The target was GDP-mannose 4,6-dehydratase from an uncultured Desulfovibrio sp., possibly a single domain of it: MTHTLLVTGGAGFIGSAVVREVLAASAWRVVNVDKLTYSGNPASLTDVADSPRYHFIQADIADAAAMRAAFEIFEPDAVMHLAAESHVDRSIDSPAAFLETNVRGTFILLEEARRYWKSLLATAPAKARDFRFHHISTDEVFGDLPLDRPELRF

The starting design was a 64-residue minibinder: QELNSPFRKDLIKTPQKILKDMEEFMKLFLEKFGDSDDEELKKIFKEAQEYYKKYKDLFEELKQ

Computed backbone of the complex, before any changes:
């Protein structure tokens, strides 16, 4: 059975490194969800774009219907959510953006993950038991990146 | 009994991080903008308080 990782924010600097590492070091399928409205470019992952284990969804995590569809289609075993803005002390420089992107977007993603998990309780209890949601912040940049820690390798 | 949360200890760490960041955001917001009459800033703070409650309710439900 192929395991599937859903990555949000995977077209960013840290996120693209995570996507490459998972595809190189494991047999996992990666579903990368990214909005791409300003700085994102699917070509930033050109080296993995043709992999049969890589899938890209252009969507905003605040779009509950798009996220629900992603969960229904790909049935991930884990979610890795990469925060768009991690430094809370900088959040007051653009407080509306922090609220919309980090707070509201993450909440919607969590609600859709919960809905999906509840459906797994009925259809795949063992998968529901093993399901993981992992929130990554830039506060973990100092050698605590998931790529460098054995317990975060798939 | 619901002995295992679907968001087990890994998500429990995530809840603590999310709530801590929101608490710090609201603290910093009040320090910088607490005396402002700006309606947009008041709306932002009110929404932050509402989401803080939403997150707390969500994480409490998941612990059951």
């Amino acid at each position: 059975m192929t395991h599937t990782l859903l990555v949000t924010g995977g077209a960013g600097f840290i996120g693209s490194a995570v996507v490459r590492e998972v595809l190189a070091a494991s047999a996992w399928r990666v579903v990368n969800v990214d909005k791409l409205t300003y700085s994102g470019n699917p070509a930033s992952l050109t080296d993995v774009a043709d992999s049969p284990r890589y899938h890209f969804i252009q969507a905003d995590i605040a779009d509950a219907a798009a996220m629900r569809a992603a969960f229904e289609i790909f049935e991930p075993d884990a979610v890795m959510h990469l925060a768009a803005e991690s430094h809370v002390d900088r959040s007051i420089d653009s407080p509306a953006a922090f609220l919309e992107t980090n707070v509201r977007g993450t909440f919607i993603l969590l609600e859709e993950a919960r809905r999906y998990w509840k459906s797994l309780l009925a259809t795949a209890p063992a998968k529901a038991r093993d399901f993981r949601f992992h929130h990554i912040s830039t506060d973990e940049v100092f050698g605590d990146l998931p790529l460098d820690r054995p317990e975060l390798r798939f | 009994q619901e002995l295992n949360s679907p968001f087990r200890k890994d998500l429990i760490k995530t809840p603590q991080k999310i709530l801590k960041d929101m608490e710090e955001f609201m603290k910093l917001f009040l320090e910088k903008f607490g005396d402002s009459d700006d309606e947009e800033l008041k709306k932002i703070f009110k929404e932050a308080q509402e989401y803080y409650k939403k997150y707390k309710d969500l994480f409490e439900e998941l612990k059951q």

The site was a largely hydrophobic stretch of target helices. Binder helix 1 lay along target V88, I92, P95 and F98, while helix 2 covered L99, V103, F107 and L110 and reached R114. Throughout, residues numbered up to 64 are the binder's, and higher numbers are the target's. All structures and outcomes here were computed, and none was measured. Each round was compared with the incumbent, the best design up to that point.

In round 1, adding F25L was predicted to make binding far weaker. On helix 1, F25 had rested against target S91, I92, P95 and F98, and with leucine the binder could not be placed reliably. Leucine kept the hydrophobic character, so the ring's size and flat shape probably mattered.

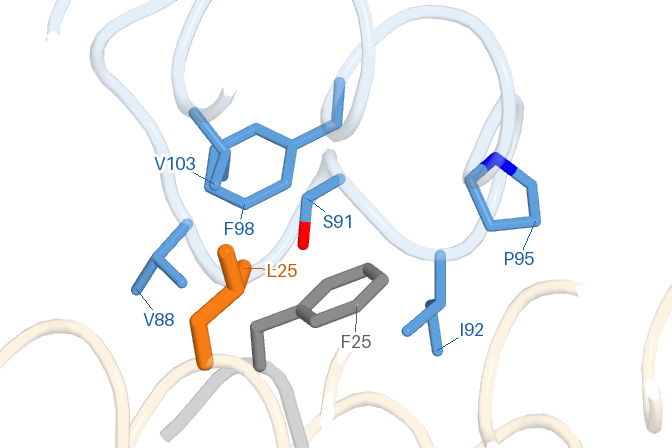
F25L laid onto the earlier pose, with the old side chain gray, the new one orange and target residues, including I92, P95 and F98, blue. In every panel, a dashed line is a polar contact in that particular model; the text counts only contacts that most of the models share.

Round 2's variant, F25T, was modelled as strongly affinity-lowering. Again no dependable pose emerged. Small, polar threonine presumably could not cover the surface between target I92 and F98, and its branched shape is also less suited to a helix.

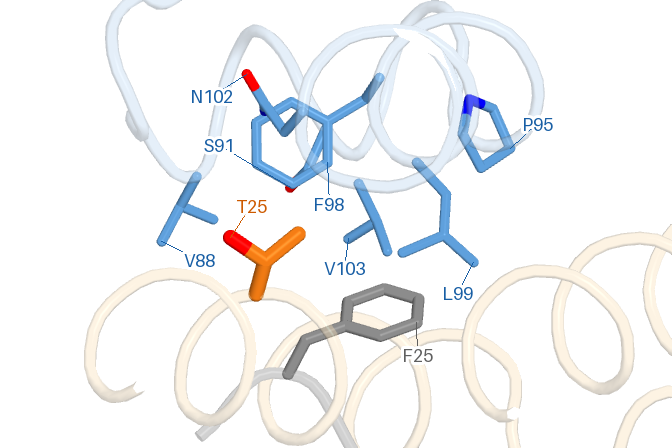
F25T with target S91, P95, F98 and L99.

Under F33L in round 3, predicted affinity moved downward. F33, on helix 1, had only grazed target I92 and P95, and leucine made no lasting contact. So small a loss hardly explained the result, though the ring may also have supported the binder's own fold.

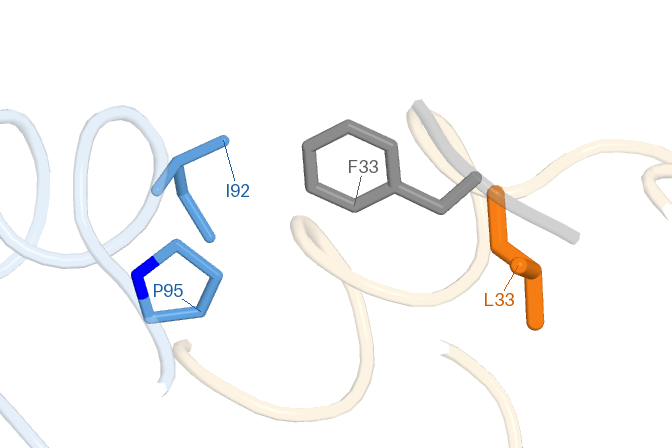
F33L beside target I92 and P95.

In round 4, K17M/E24Q/K32P/E61S was expected to bind far more weakly than the incumbent. Salt bridges vanished between K17 and target D139, K32 and D93, and E61 and R114, and position 24 left V88. The pose shifted, with F25 trading I92 for L99. Lost charge pairing and a proline in helix 1 were both plausible causes, but could not be separated.

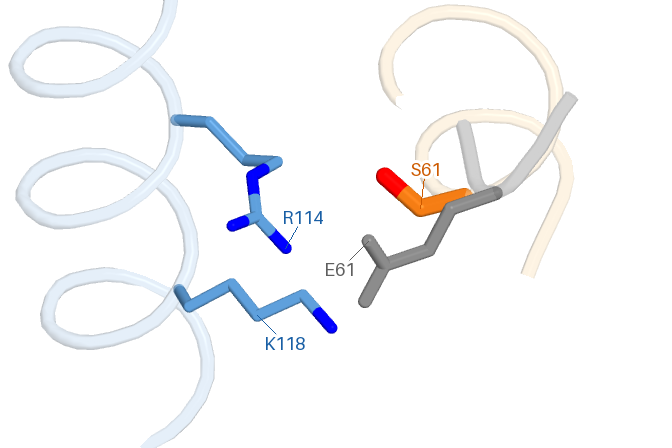
E61S with target R114 and K118.

The computed effect of L28Q on binding in round 5 was essentially null. L28, on helix 1, had leaned on target D89 and I92, whereas glutamine hydrogen-bonded to D89. This border between charged and hydrophobic surface seemed to accept either chemistry. Leucine stayed.

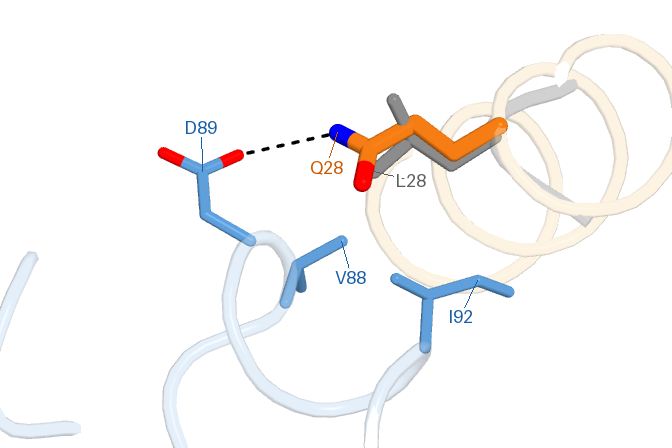
L28Q near target V88, D89 and I92.

Round 6's E61D was predicted to leave the binder about as able to bind. The pose moved, but the shorter acid on helix 2 kept the salt bridge to target R114, suggesting that side-chain length mattered little there. The starting design remained the incumbent.

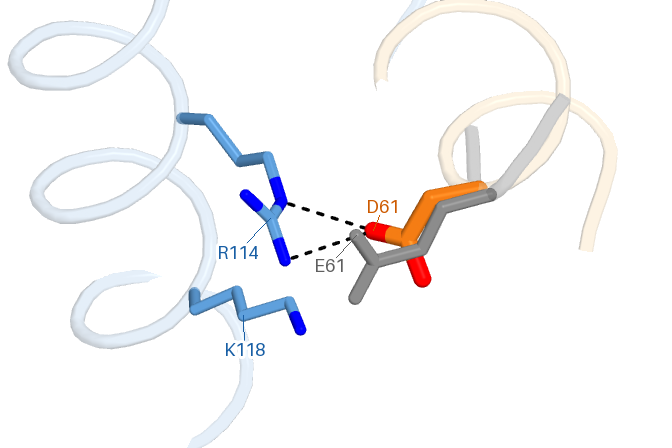
E61D with target R114 and K118.

Adding N4D in round 7 was expected to make binding tighter. Neither residue at this loop position held a steady target contact. In a shifted pose, however, binder P6 met target R132, F7 met W117, and D10 hydrogen-bonded to the F133 backbone. Meanwhile L58 and F59 left target L110, and L62 left R114. Aspartate often stabilizes the start of a helix, so it may have helped indirectly by settling helix 1. N4D was carried forward.

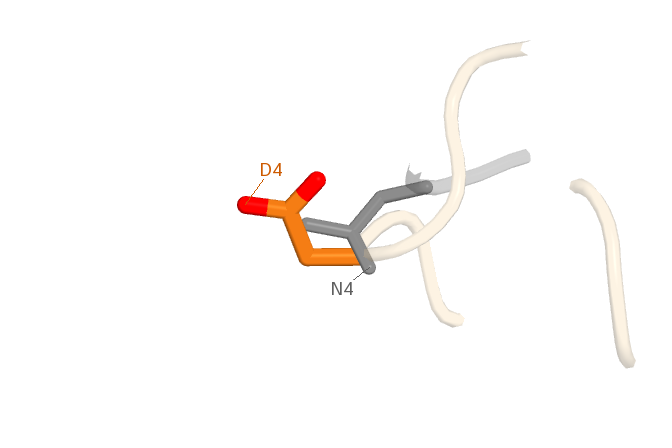
N4D, with no target residue near enough to be drawn.

Round 8's E2D/F25H/E47K/E61K was modelled as sharply affinity-lowering. In the incumbent, E2 had touched target W117, F25 had occupied its hydrophobic patch, E47 had lain against L99, and E61 had paired with R114. The variant gave no trustworthy pose. A more polar ring at 25 or a positive charge facing R114 could have been responsible, but neither was tested alone.

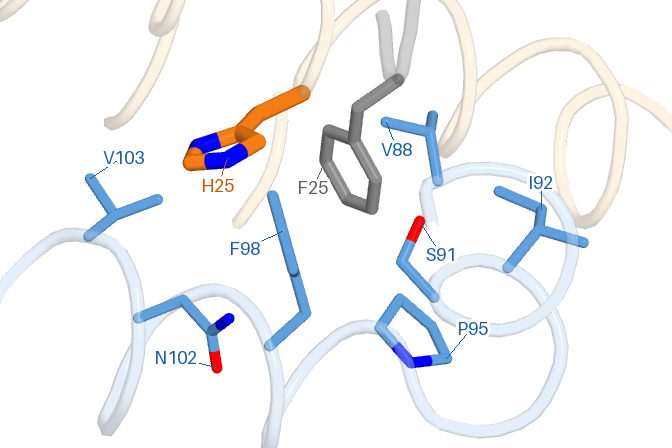
F25H laid onto the earlier pose, among target S91, I92, P95 and F98.

Under L11Y/F29V/Y51W/Y55L in round 9, computed affinity fell steeply. The pose shifted, and position 11 exchanged target R114 and F133 for hydrogen bonds to R132 and H134. V29 only brushed I92, where F29 had covered I92 and P95. On helix 2, W51 kept the tyrosine's partners, V103, R104 and F107, while L55 retained packing against F107 but lost Y55's hydrogen bonds to the V103 and F107 backbone. The losses at 29 and 55 were reasonable suspects, though neither was isolated.

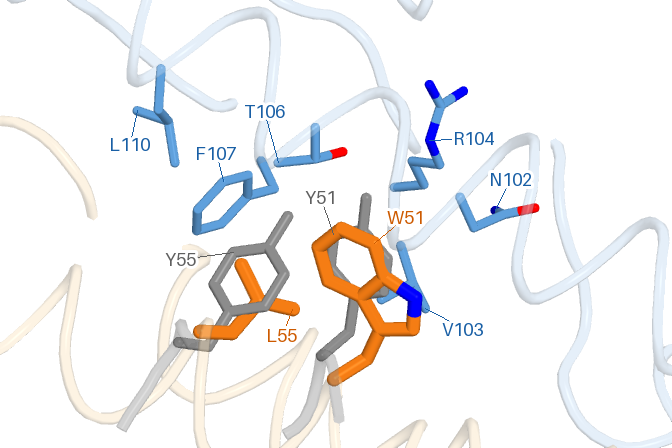
Y55L and Y51W with target V103, R104, F107 and L110.

In round 10, F7L/E47F/K54F/E61Q was expected to bind much more weakly than the incumbent. F7 had nestled among target A113, R114, W117, F131 and F133, while E47 and K54 had lain against L99 and F107, respectively. Glutamine removed the charge that paired with R114. With no reliable pose the cause stayed open, but placing extra aromatics near hydrophobic target residues did not rescue this combination.

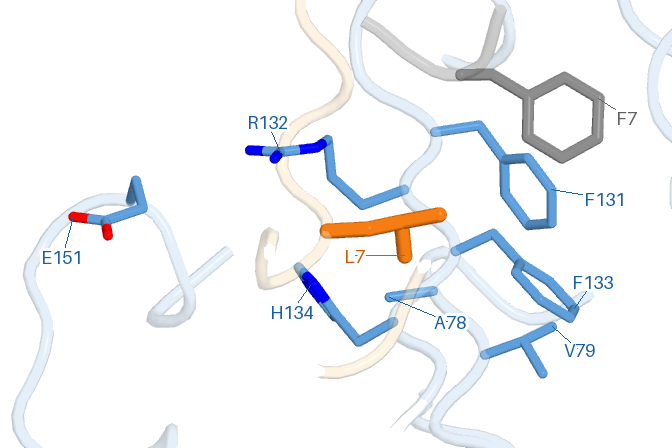
F7L laid onto the earlier pose, near target F131, R132 and F133.

The predicted effect of P6K/F7A/P15V/I18M on binding in round 11 was favorable. All four swaps lay in helix 1. K6 still touched target R132, A7 kept only W117 of the ring's partners, and V15 grazed L110. M18 reached V103 and T106 as well as H135, which isoleucine had already contacted. Binder L3 gained R129 and D4 gained W117 and L121, although T14 lost its hydrogen bond to H135. Removing prolines may have steadied the helix, and flexible methionine may have fitted better, but no single swap could be credited. All four joined N4D in the incumbent.

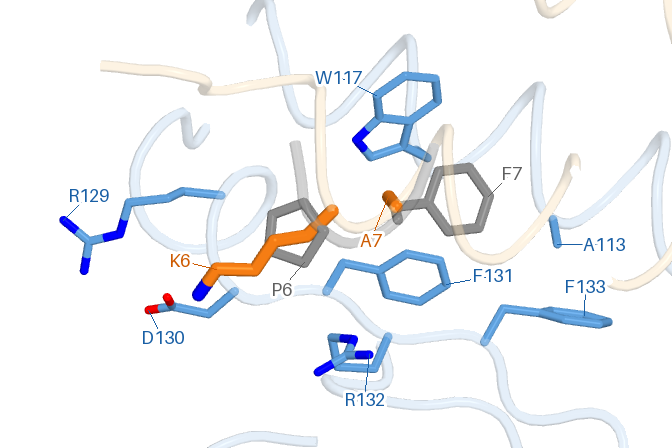
F7A and P6K with target W117, F131, R132 and F133.

Round 12's K6E was modelled as leaving the binder about as able to bind. Glutamate lay against target R132 as lysine had, with no salt bridge despite the opposite charges. Binder L3 lost R129 and D4 lost W117 and L121, suggesting that those loop contacts were dispensable. K6 was retained.

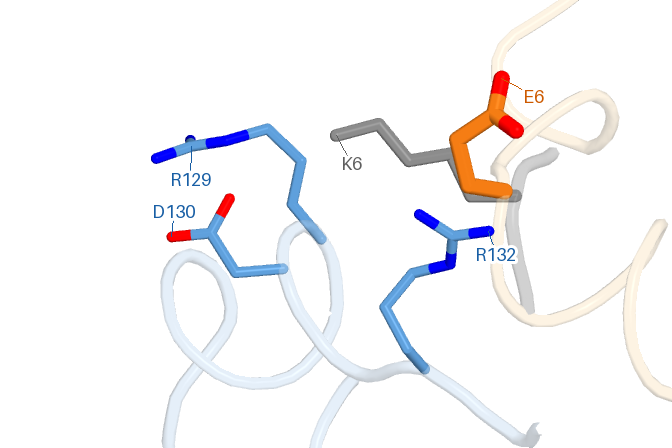
K6E near target R129, D130 and R132.

Adding L28V in round 13 was predicted to make binding little different. Valine kept target V88 and I92 but no longer reached D89, and binder D21 came away from V88. A smaller hydrophobic side chain apparently sufficed, though it did not displace the incumbent.

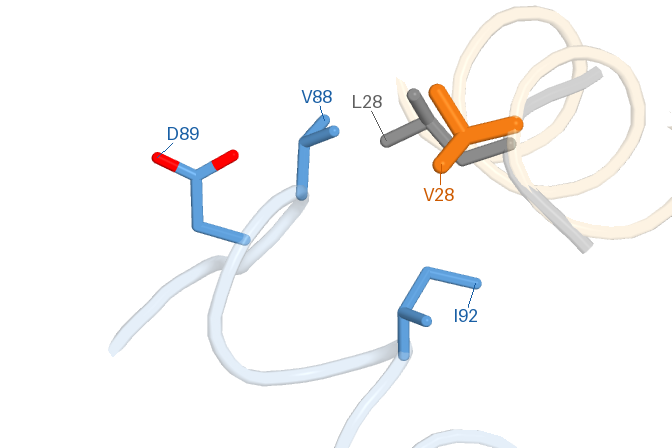
L28V with target V88, D89 and I92.

Round 14's L28F was computed to be roughly affinity-preserving. Like valine, the ring contacted target V88 and I92 without D89. The added bulk found no new partner, consistent with a tolerant position at the rim of the site, and L28 stayed.

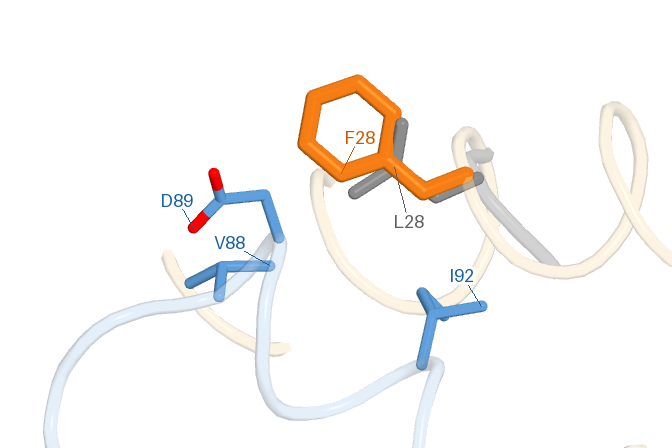
L28F with target V88, D89 and I92.

Under M18L in round 15, predicted affinity hardly moved. Leucine kept target T106 but gave up V103 and H135, and binder L28 lost D89. Methionine's longer reach therefore seemed unnecessary, which weakened it as an explanation for round 11. The incumbent kept M18.

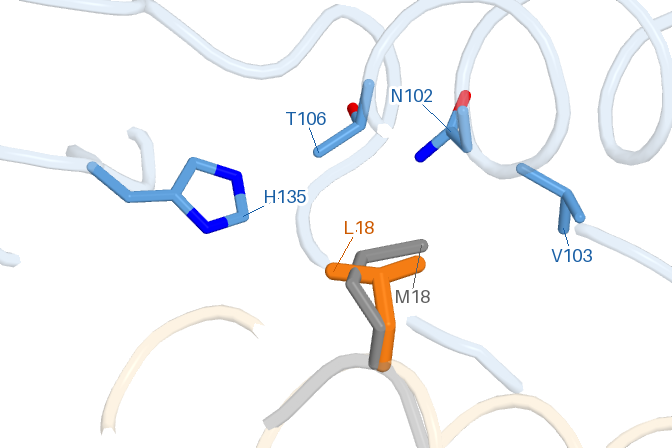
M18L near target V103, T106 and H135.

In round 16, D21E/F25V/L28V/Y55E was expected to bind far more weakly than the incumbent. The binder shifted: E21 hydrogen-bonded to target H135, V25 moved to F98, N102 and V103, and V28 also met F98. E55 lost the tyrosine's backbone hydrogen bonds and, although it paired with R114, sat near the like-charged E111. Binder K17 gained a salt bridge to E140, while D10 lost its bridge to R132. Since L28V alone had been neutral and other F25 swaps costly, F25V was a likely contributor, perhaps alongside Y55E.

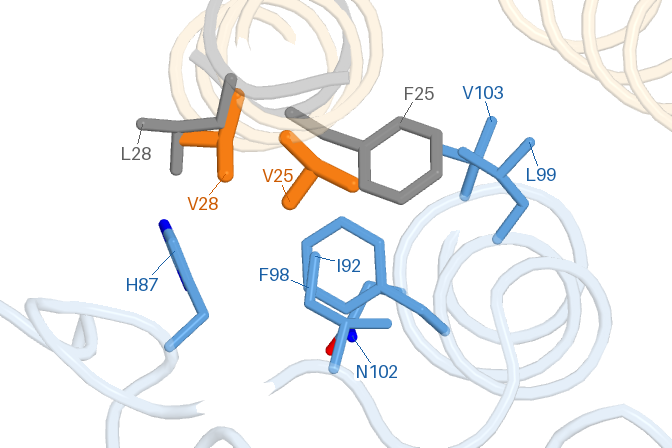
F25V and L28V, with the old binder laid onto the new pose, near target F98, N102 and V103.

The best design came from round 11, carried N4D/P6K/F7A/P15V/I18M, and was predicted to bind far better than the start, with a confidently modelled interface: QELDSKARKDLIKTVQKMLKDMEEFMKLFLEKFGDSDDEELKKIFKEAQEYYKKYKDLFEELKQ

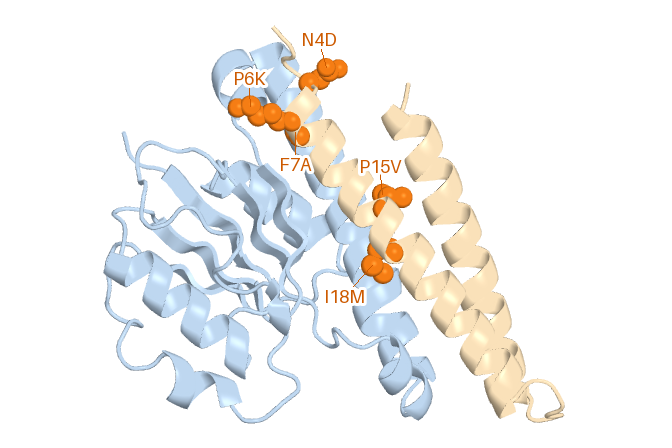
The final complex, with the target pale blue, the binder pale orange and side chains changed from the start as orange spheres.

The predictions most clearly favored phenylalanine at binder position 25, against target S91, I92, P95 and F98, and also preferred it to leucine at 33. With less certainty, because the swaps came in groups, they favored keeping F29 against I92 and P95, Y55 bonded to the V103 and F107 backbone, and an acid at 61 facing R114, where either length served. Y51 covered V103, R104 and F107, but only another aromatic was tried there.

Both predicted gains came from the binder's N-terminal portion, which lay against target W117 and the strand residues R132, F133 and H135. They favored aspartate at 4 and, as a set, K6, A7, V15 and M18. Position 6 accepted either charge, 18 accepted leucine, and 28 accepted glutamine, valine or phenylalanine. The predictions argued against smaller or more polar residues at 25 and, more tentatively, against proline at 32, loss of the tyrosine at 55, and removal of several salt bridges at once.